Chemistry of a two-helix minibinder on an HPr-family phosphocarrier protein

One acidic glutamate, on a helix of the target, draws three basic side chains of the starting binder towards it. The target is an HPr-family phosphocarrier protein from Blautia, and the binder is a 65-residue minibinder.

Target sequence: DRATRGIGNPTKFVIEPNIIVYTEKRGEKTMTVRKVQFESMDEVNRFLDVTEHFPFAVDLKRGSRTVNGKSILGVVSIGLGREMDFCAHVPELAPEITSSLGFCMR
Starting binder sequence: PTEKEIRVALLEQDYKEVQDFRKSVTKFFKEEGDKVSEEEKKAMYDLLDSMESIALRRLMDKKNE

Backbone model:
């Protein structure tokens, strides 16, 4: 019954004989990566309004730079007009979140 | 502290970071500004103004919830 262990908290897993909890060790996805780009400070503002309320961590990455996707200085410092990686610390984004960020998704 | 108080504190930190960044940029322009065109200085000040405006709005909106 090794199914009851998980990364950071138990994943409730209900099967026979019952609960499976998997860790990073088994290659389970823990992040979602999407390409984003901001064309203006208005888009940065919208992005921050959306990400502020996420219950998970968000990073923006470009090259060797990683910045906090919930911080205005972080977001601006990585560069407007340049495509970057939006890294959400969840296995997948809910469709509502993907839709709310459609304006900056590439 | 409450969730609101935590979020306000984080937004206050964001606002302070922008203000500190402005101070650093301003100091650089005073000390090394002849290496930077007037057009580039204006673009940077416009960016700083926008960042500060956004950071302040976010802070005040959260405080007023």
């Amino acid at each position: 019954d090794r199914a009851t262990r998980g990364i950071g908290n138990p994943t409730k897993f209900v099967i026979e004989p019952n609960i499976i909890v998997y860790t990073e060790k088994r290659g389970e996805k823990t992040m979602t990566v999407r390409k984003v780009q901001f064309e203006s400070m208005d888009e940065v503002n919208r992005f921050l309004d959306v990400t502020e309320h996420f219950p998970f961590a968000v990073d923006l990455k470009r090259g060797s730079r990683t910045v906090n996707g919930k911080s205005i200085l972080g977001v601006v410092s990585i560069g407007l007009g340049r495509e970057m990686d939006f890294c959400a610390h969840v296995p997948e984004l809910a469709p509502e979140i993907t839709s709310s960020l459609g304006f900056c998704m590439r | 502290p409450t969730e609101k108080e935590i979020r306000v504190a984080l937004l206050e930190q964001d606002y302070k970071e922008v203000q500190d960044f402005r101070k650093s940029v301003t100091k650089f322009f005073k000390e090394e500004g002849d290496k930077v065109s007037e057009e580039e200085k204006k673009a940077m000040y416009d960016l700083l103004d926008s960042m500060e405006s956004i950071a302040l709005r976010r802070l005040m909106d959260k405080k007023n919830e």

That glutamate is target E52. In the starting design, binder R58 and K62 form salt bridges with it, and binder R7 hydrogen-bonds to its backbone. Nearby on the same target helix, N45 and D49 meet binder R57. The rest of the site is greasier: target M41, I72, L73 and V76 lie against binder F21, L47, M51 and I54, while target K70 and S71 form a polar loop at the edge, where binder D14 sits. Everything here, structures and outcomes alike, is computed; no binding has been measured. Each variant is compared with the current lead, the best design so far.

1. The first variant carries the mutation E17D in binder helix 1. Its predicted affinity is essentially unchanged, so the starting design remains the current lead. Binder E17 makes only marginal contact with target S71 and L73, and D17 keeps just a faint touch on L73. The shorter acid retains the charge, which probably matters little at so loose a contact.

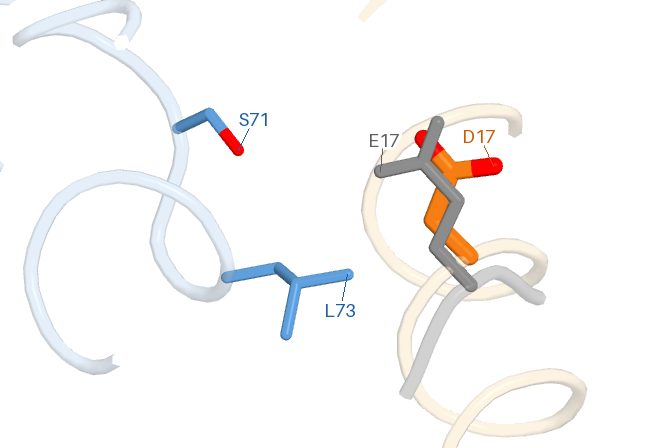
Close-up of E17D, with the old side chain in gray, the new one in orange and target S71 and L73 in blue. Here and below, any dashes link polar atoms that lie close in one sampled model; the discussion ignores those that don't recur across predictions.

2. The next variant changes L10F, also in binder helix 1. It is predicted to bind better than the starting design and becomes the current lead. Binder L10 has no steady partner, whereas F10 lies against target K70 and S71. Binder D14 also shifts, trading its packing on target I72 for a hydrogen bond to that residue's backbone. The larger aromatic side chain plausibly covers loop surface that leucine leaves open.

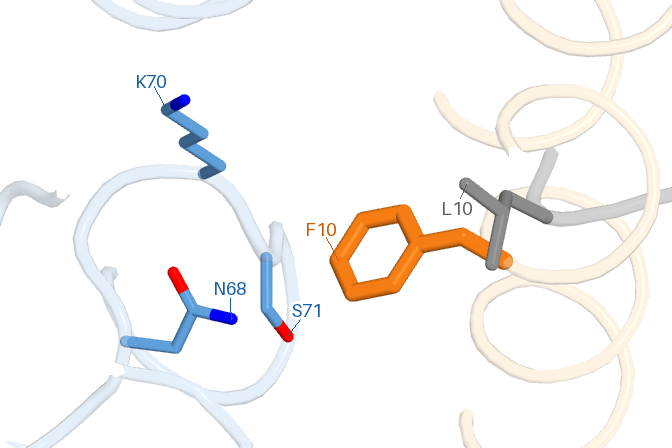
Close-up of L10F beside target N68, K70 and S71.

3. F10L/L47Q/I54V returns position 10 to leucine and alters two residues of binder helix 2. Computed binding goes down sharply, and the lead stays as it was. In the lead, F10 covers target K70 and S71, L47 sits between target M41 and V76, and I54 meets target N45 and I72. The variant's complex cannot be placed reliably, so its new contacts are unknown. A polar glutamine among hydrophobic neighbours is a likely liability, but the three mutations cannot be separated.

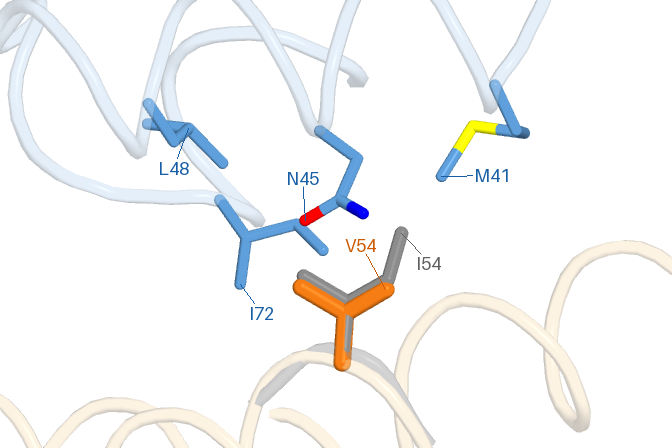
Close-up of I54V, with the variant laid onto the earlier design's pose, near target M41, N45, L48 and I72.

4. F10W/I54Q/A55V enlarges the aromatic group at position 10 and changes two neighbouring residues in binder helix 2. Predicted affinity is far lower, and the lead is kept. Before the change, F10 covers target K70 and S71, I54 packs against target N45 and I72, and A55 only grazes I72. No dependable pose emerges afterwards. Glutamine at 54 probably suits greasy I72 less well than isoleucine, though the tryptophan and valine may share the blame.

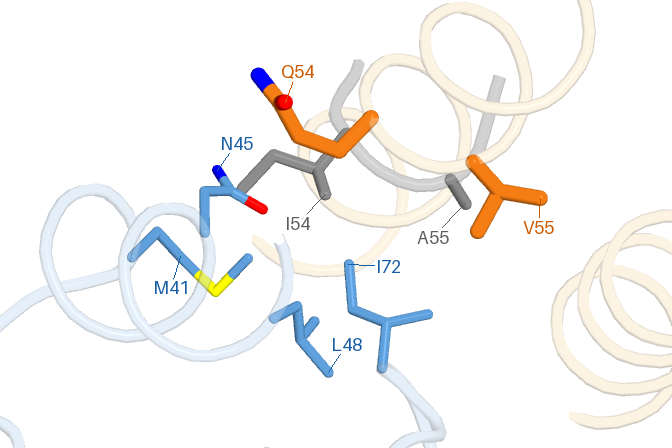
Close-up of I54Q and A55V near target M41, N45, L48 and I72.

5. D14E/S53A lengthens an acid in binder helix 1 and removes a hydroxyl from binder helix 2. This variant is predicted to bind better, and both mutations carry forward in the new current lead. E14 keeps the contacts of D14: hydrogen bonds to target S71 and to the backbone of target I72, plus packing on S71. Position 53 has no steady target contact before or after. Binder E17 and V18 now pack on target L73, but the contacts do not show which mutation is responsible.

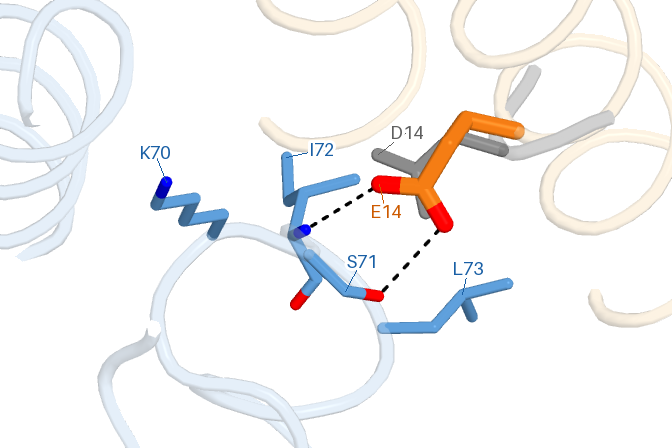
Close-up of D14E near target K70, S71, I72 and L73.

6. L47E stands alone, placing an acid in the middle of binder helix 2. Computed binding falls by a large margin, and the lead is unchanged. L47 packs against target M41 and V76; E47 scarcely reaches either, and the salt bridge between binder K62 and target E52 disappears as well. A charged side chain is probably a poor replacement for leucine between two hydrophobic residues.

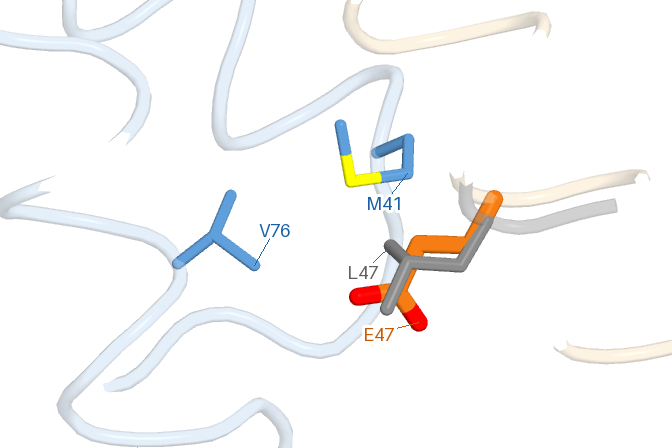
Close-up of L47E with target M41 and V76.

7. E14D/K62Y shortens the acid in helix 1 again and swaps a lysine near the end of binder helix 2 for tyrosine. The variant is predicted to bind much worse and is not carried forward. D14 retains the hydrogen bonds and packing of E14 at target S71 and I72, yet binder E17 and V18 lose their packing on target L73. K62 gives up its salt bridge with target E52, and Y62 only skims that residue. Tyrosine cannot replace the lost positive charge, although E14D may contribute too.

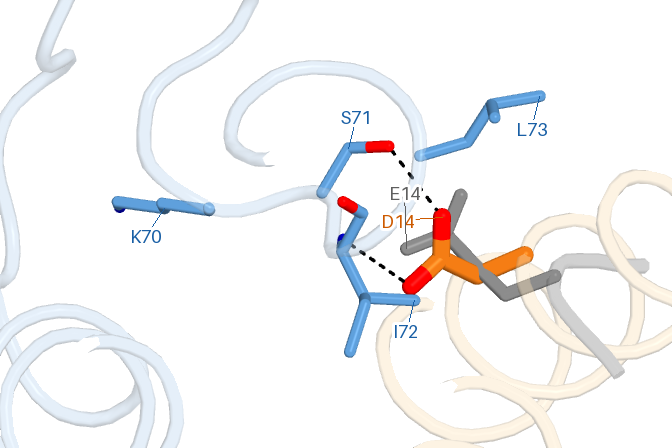
Close-up of E14D near target K70, S71, I72 and L73.

8. F10R/E14D/M60L combines two mutations in binder helix 1 with one in helix 2. Predicted affinity is lower, and the lead stands. F10 packs on target K70 and S71, whereas R10 makes only slight contact with target E52 and K70. D14 keeps packing on target I72 but loses the hydrogen bonds of E14, and binder R58 loses its bond to the backbone of K70. Position 60 has no steady contact in either design. Losing the aromatic surface at position 10 may hurt, but the effects remain entangled.

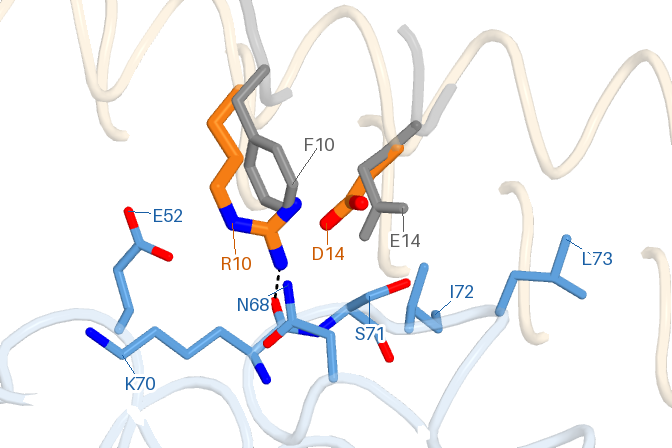
Close-up of E14D and F10R near target E52, N68, K70, S71, I72 and L73.

9. E14I/R57K replaces the acid in helix 1 with a hydrophobic residue and one basic residue in helix 2 with another. Computed binding drops steeply, so neither mutation is kept. I14 still packs on target S71 but loses both hydrogen bonds, as an aliphatic side chain must. K57 has no steady contact, where R57 bonds to target N45 and pairs with target D49. Binder R58 takes over at both residues, while binder F10 loses S71 and binder E17 and V18 lose L73.

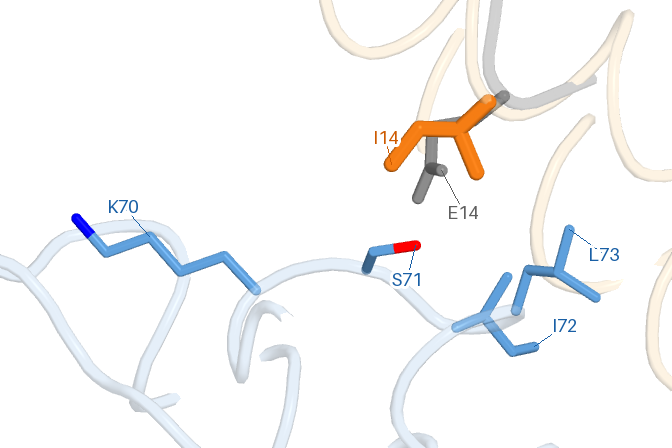
Close-up of E14I near target K70, S71, I72 and L73.

10. R7Q/E17D/L48I makes two changes in binder helix 1 and one in helix 2, at the binder's own L48. It is predicted to bind better, and all three mutations enter the new current lead. Q7 touches target E52 as lightly as R7 did, D17 keeps the packing of E17 on target L73, and position 48 has no steady contact either way. Binder E14 adds packing on target I72, while binder E65 comes near E52, a pairing of like charges. These small shifts do not clearly explain the gain, nor do they assign it to one mutation.

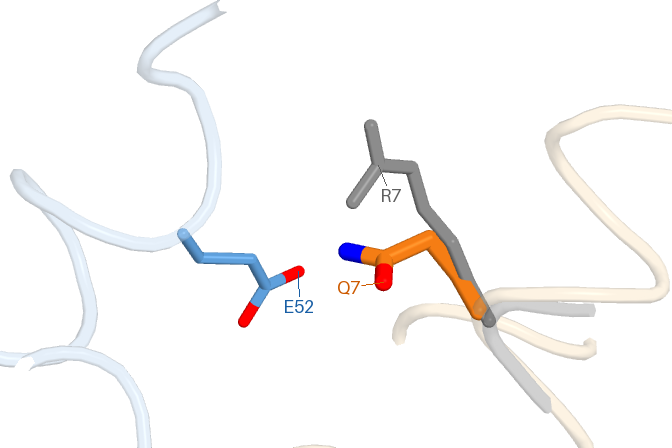
Close-up of R7Q near target E52.

11. F10E/E65Q puts an acid at position 10 and removes one from the binder's C-terminal end. Predicted affinity is much lower, and the lead remains. F10 packs on target K70 and S71, but E10 finds no steady partner, despite the positive charge on K70. Q65 relieves the like charge near target E52 and lightly touches E52 and H53; binder E14 loses its packing on target I72. The missing aromatic contact is the likelier problem, though not an isolated one.

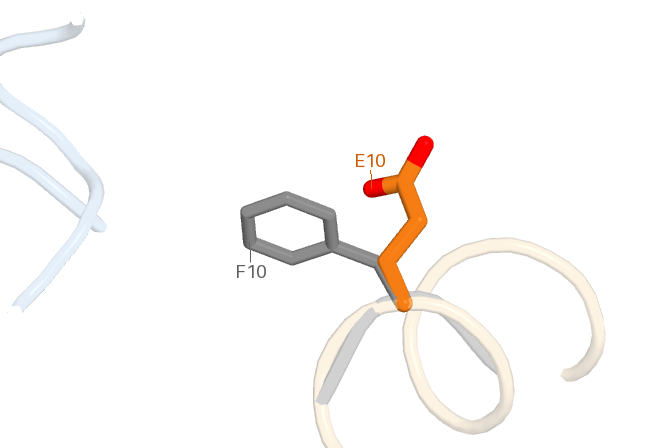
Close-up of F10E, with the old binder laid onto the new pose and no target residue close enough to be drawn.

12. S50L/R58I introduces two hydrophobic side chains into binder helix 2. The variant is predicted to bind far worse, leaving the lead in place. S50 is a small residue packed on target M41. R58 does several jobs: it packs on target L48, pairs with target E52 and hydrogen-bonds to the backbone of target K70. The new arrangement is too uncertain to read. Isoleucine can supply neither the charge nor the hydrogen bond, but the bulkier leucine may also contribute.

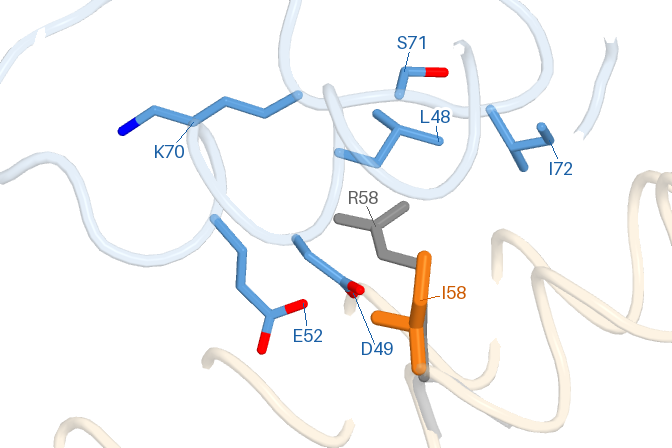
Close-up of R58I, with the variant laid onto the earlier design's pose, near target L48, D49, E52, K70, S71 and I72.

13. M51F is a single mutation in binder helix 2. Computed binding goes down heavily, and M51 stays in the lead. F51 keeps the methionine's packing on target I72, L73 and V76 and even adds M41. Around it, however, binder L47 loses M41, E14 loses I72 and D17 loses L73. The bulkier, stiffer ring may fit only at its neighbours' expense.

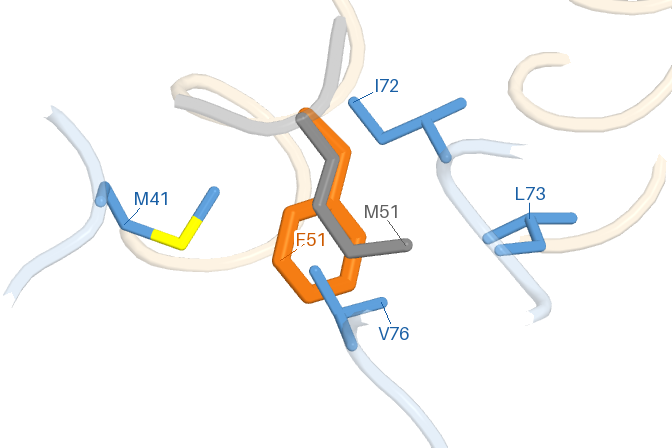
Close-up of M51F with target M41, I72, L73 and V76.

14. F10Y/R58K makes two conservative-looking changes, one in each binder helix. Predicted affinity falls a long way, and neither mutation is adopted. The lead has F10 against target K70 and S71, with R58 packed on target L48, paired with E52 and bonded to the backbone of K70. The variant yields no trustworthy pose. Lysine keeps the charge but offers fewer hydrogen-bonding groups than arginine, a possible weakness; the tyrosine's share is unknown.

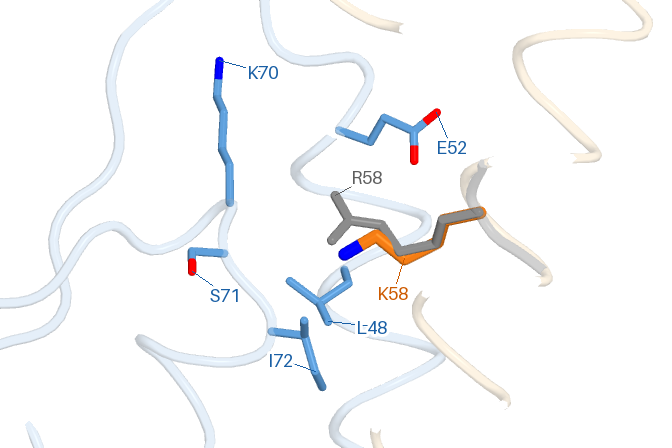
Close-up of R58K, with the variant laid onto the earlier design's pose, near target L48, E52, K70, S71 and I72.

15. E14D/L47A/R58Y trims two side chains and replaces an arginine with an aromatic residue. It is predicted to bind far worse, and the lead is retained. E14 holds target S71 and I72, L47 packs on target M41 and V76, and R58 joins target L48, E52 and K70. How the variant sits is unresolved. Alanine offers much less hydrophobic surface than leucine, a plausible part of the loss, but the contributions cannot be divided.

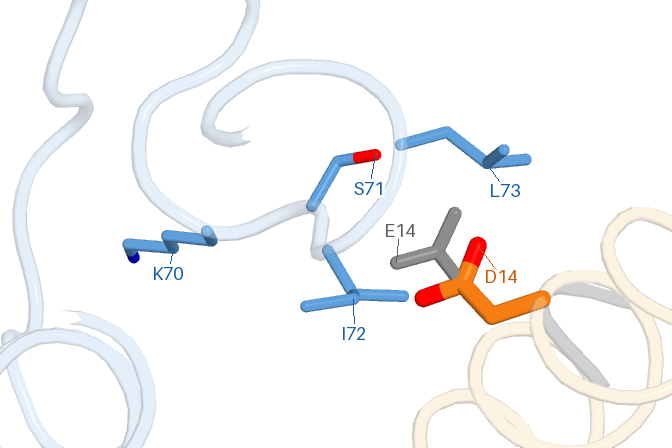
Close-up of E14D, with the variant laid onto the earlier design's pose, near target K70, S71, I72 and L73.

16. I6K/F10R/K62V adds two basic residues to binder helix 1 and removes one from helix 2. Computed binding is greatly reduced, and the variant is set aside. R10 gains a salt bridge with target E52 and a hydrogen bond to the backbone of target K70, while binder Q7 bonds to E52 and L11 packs on it. K6, like I6, has no steady contact, and V62 loses the salt bridge of K62 with E52. The new polar contacts evidently do not make up for what is lost, perhaps including the aromatic packing of F10.

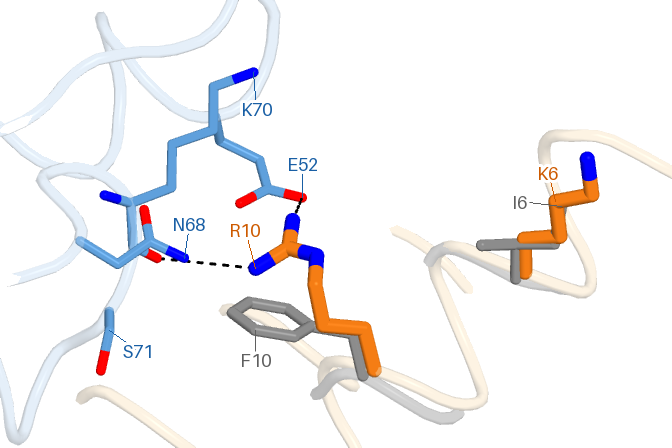
Close-up of F10R and I6K near target E52, N68, K70 and S71.

The overall best is therefore the R7Q/E17D/L48I variant, which also carries L10F and D14E/S53A. Its predicted affinity is far higher than that of the starting design.

Final binder sequence: PTEKEIQVAFLEQEYKDVQDFRKSVTKFFKEEGDKVSEEEKKAMYDLIDSMEAIALRRLMDKKNE

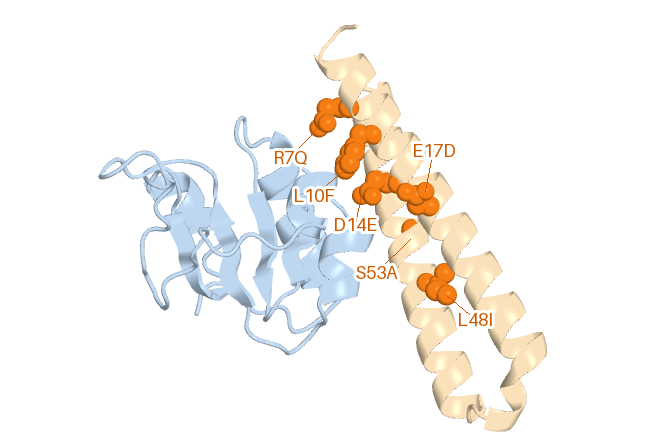
The whole final complex, with the target in pale blue, the binder in pale orange and the side chains that differ from the start shown as orange spheres.

What this target wants from a binder, as far as the predictions go, is a greasy centre with a precise polar rim. At the centre, they favor leucine at binder position 47, against target M41 and V76, and methionine at 51, against I72, L73 and V76. L47E and M51F, each tested alone, are strongly disfavored. Isoleucine at 54 looks suitable against N45 and I72, but its replacements were tried only in combinations.

At the loop, phenylalanine at position 10 is favored over leucine for covering target K70 and S71. Every later replacement, whether aromatic, charged or a return to leucine, belongs to a weaker combination, so none is judged alone. Position 14 appears to want an acid that can hydrogen-bond at S71 and I72; glutamate is in the best design, but its advantage over aspartate is not isolated.

On the rim, the predictions favor keeping arginine at 57 for N45 and D49, arginine at 58 for L48, E52 and K70, and lysine at 62 for E52. Variants that alter these residues all fare worse, though always alongside other mutations. The clearest thing to avoid is a charge in the greasy centre. It also seems unwise to give up the aromatic packing at position 10 for new polar contacts, or to count on a residue of similar type to replace a well-placed one.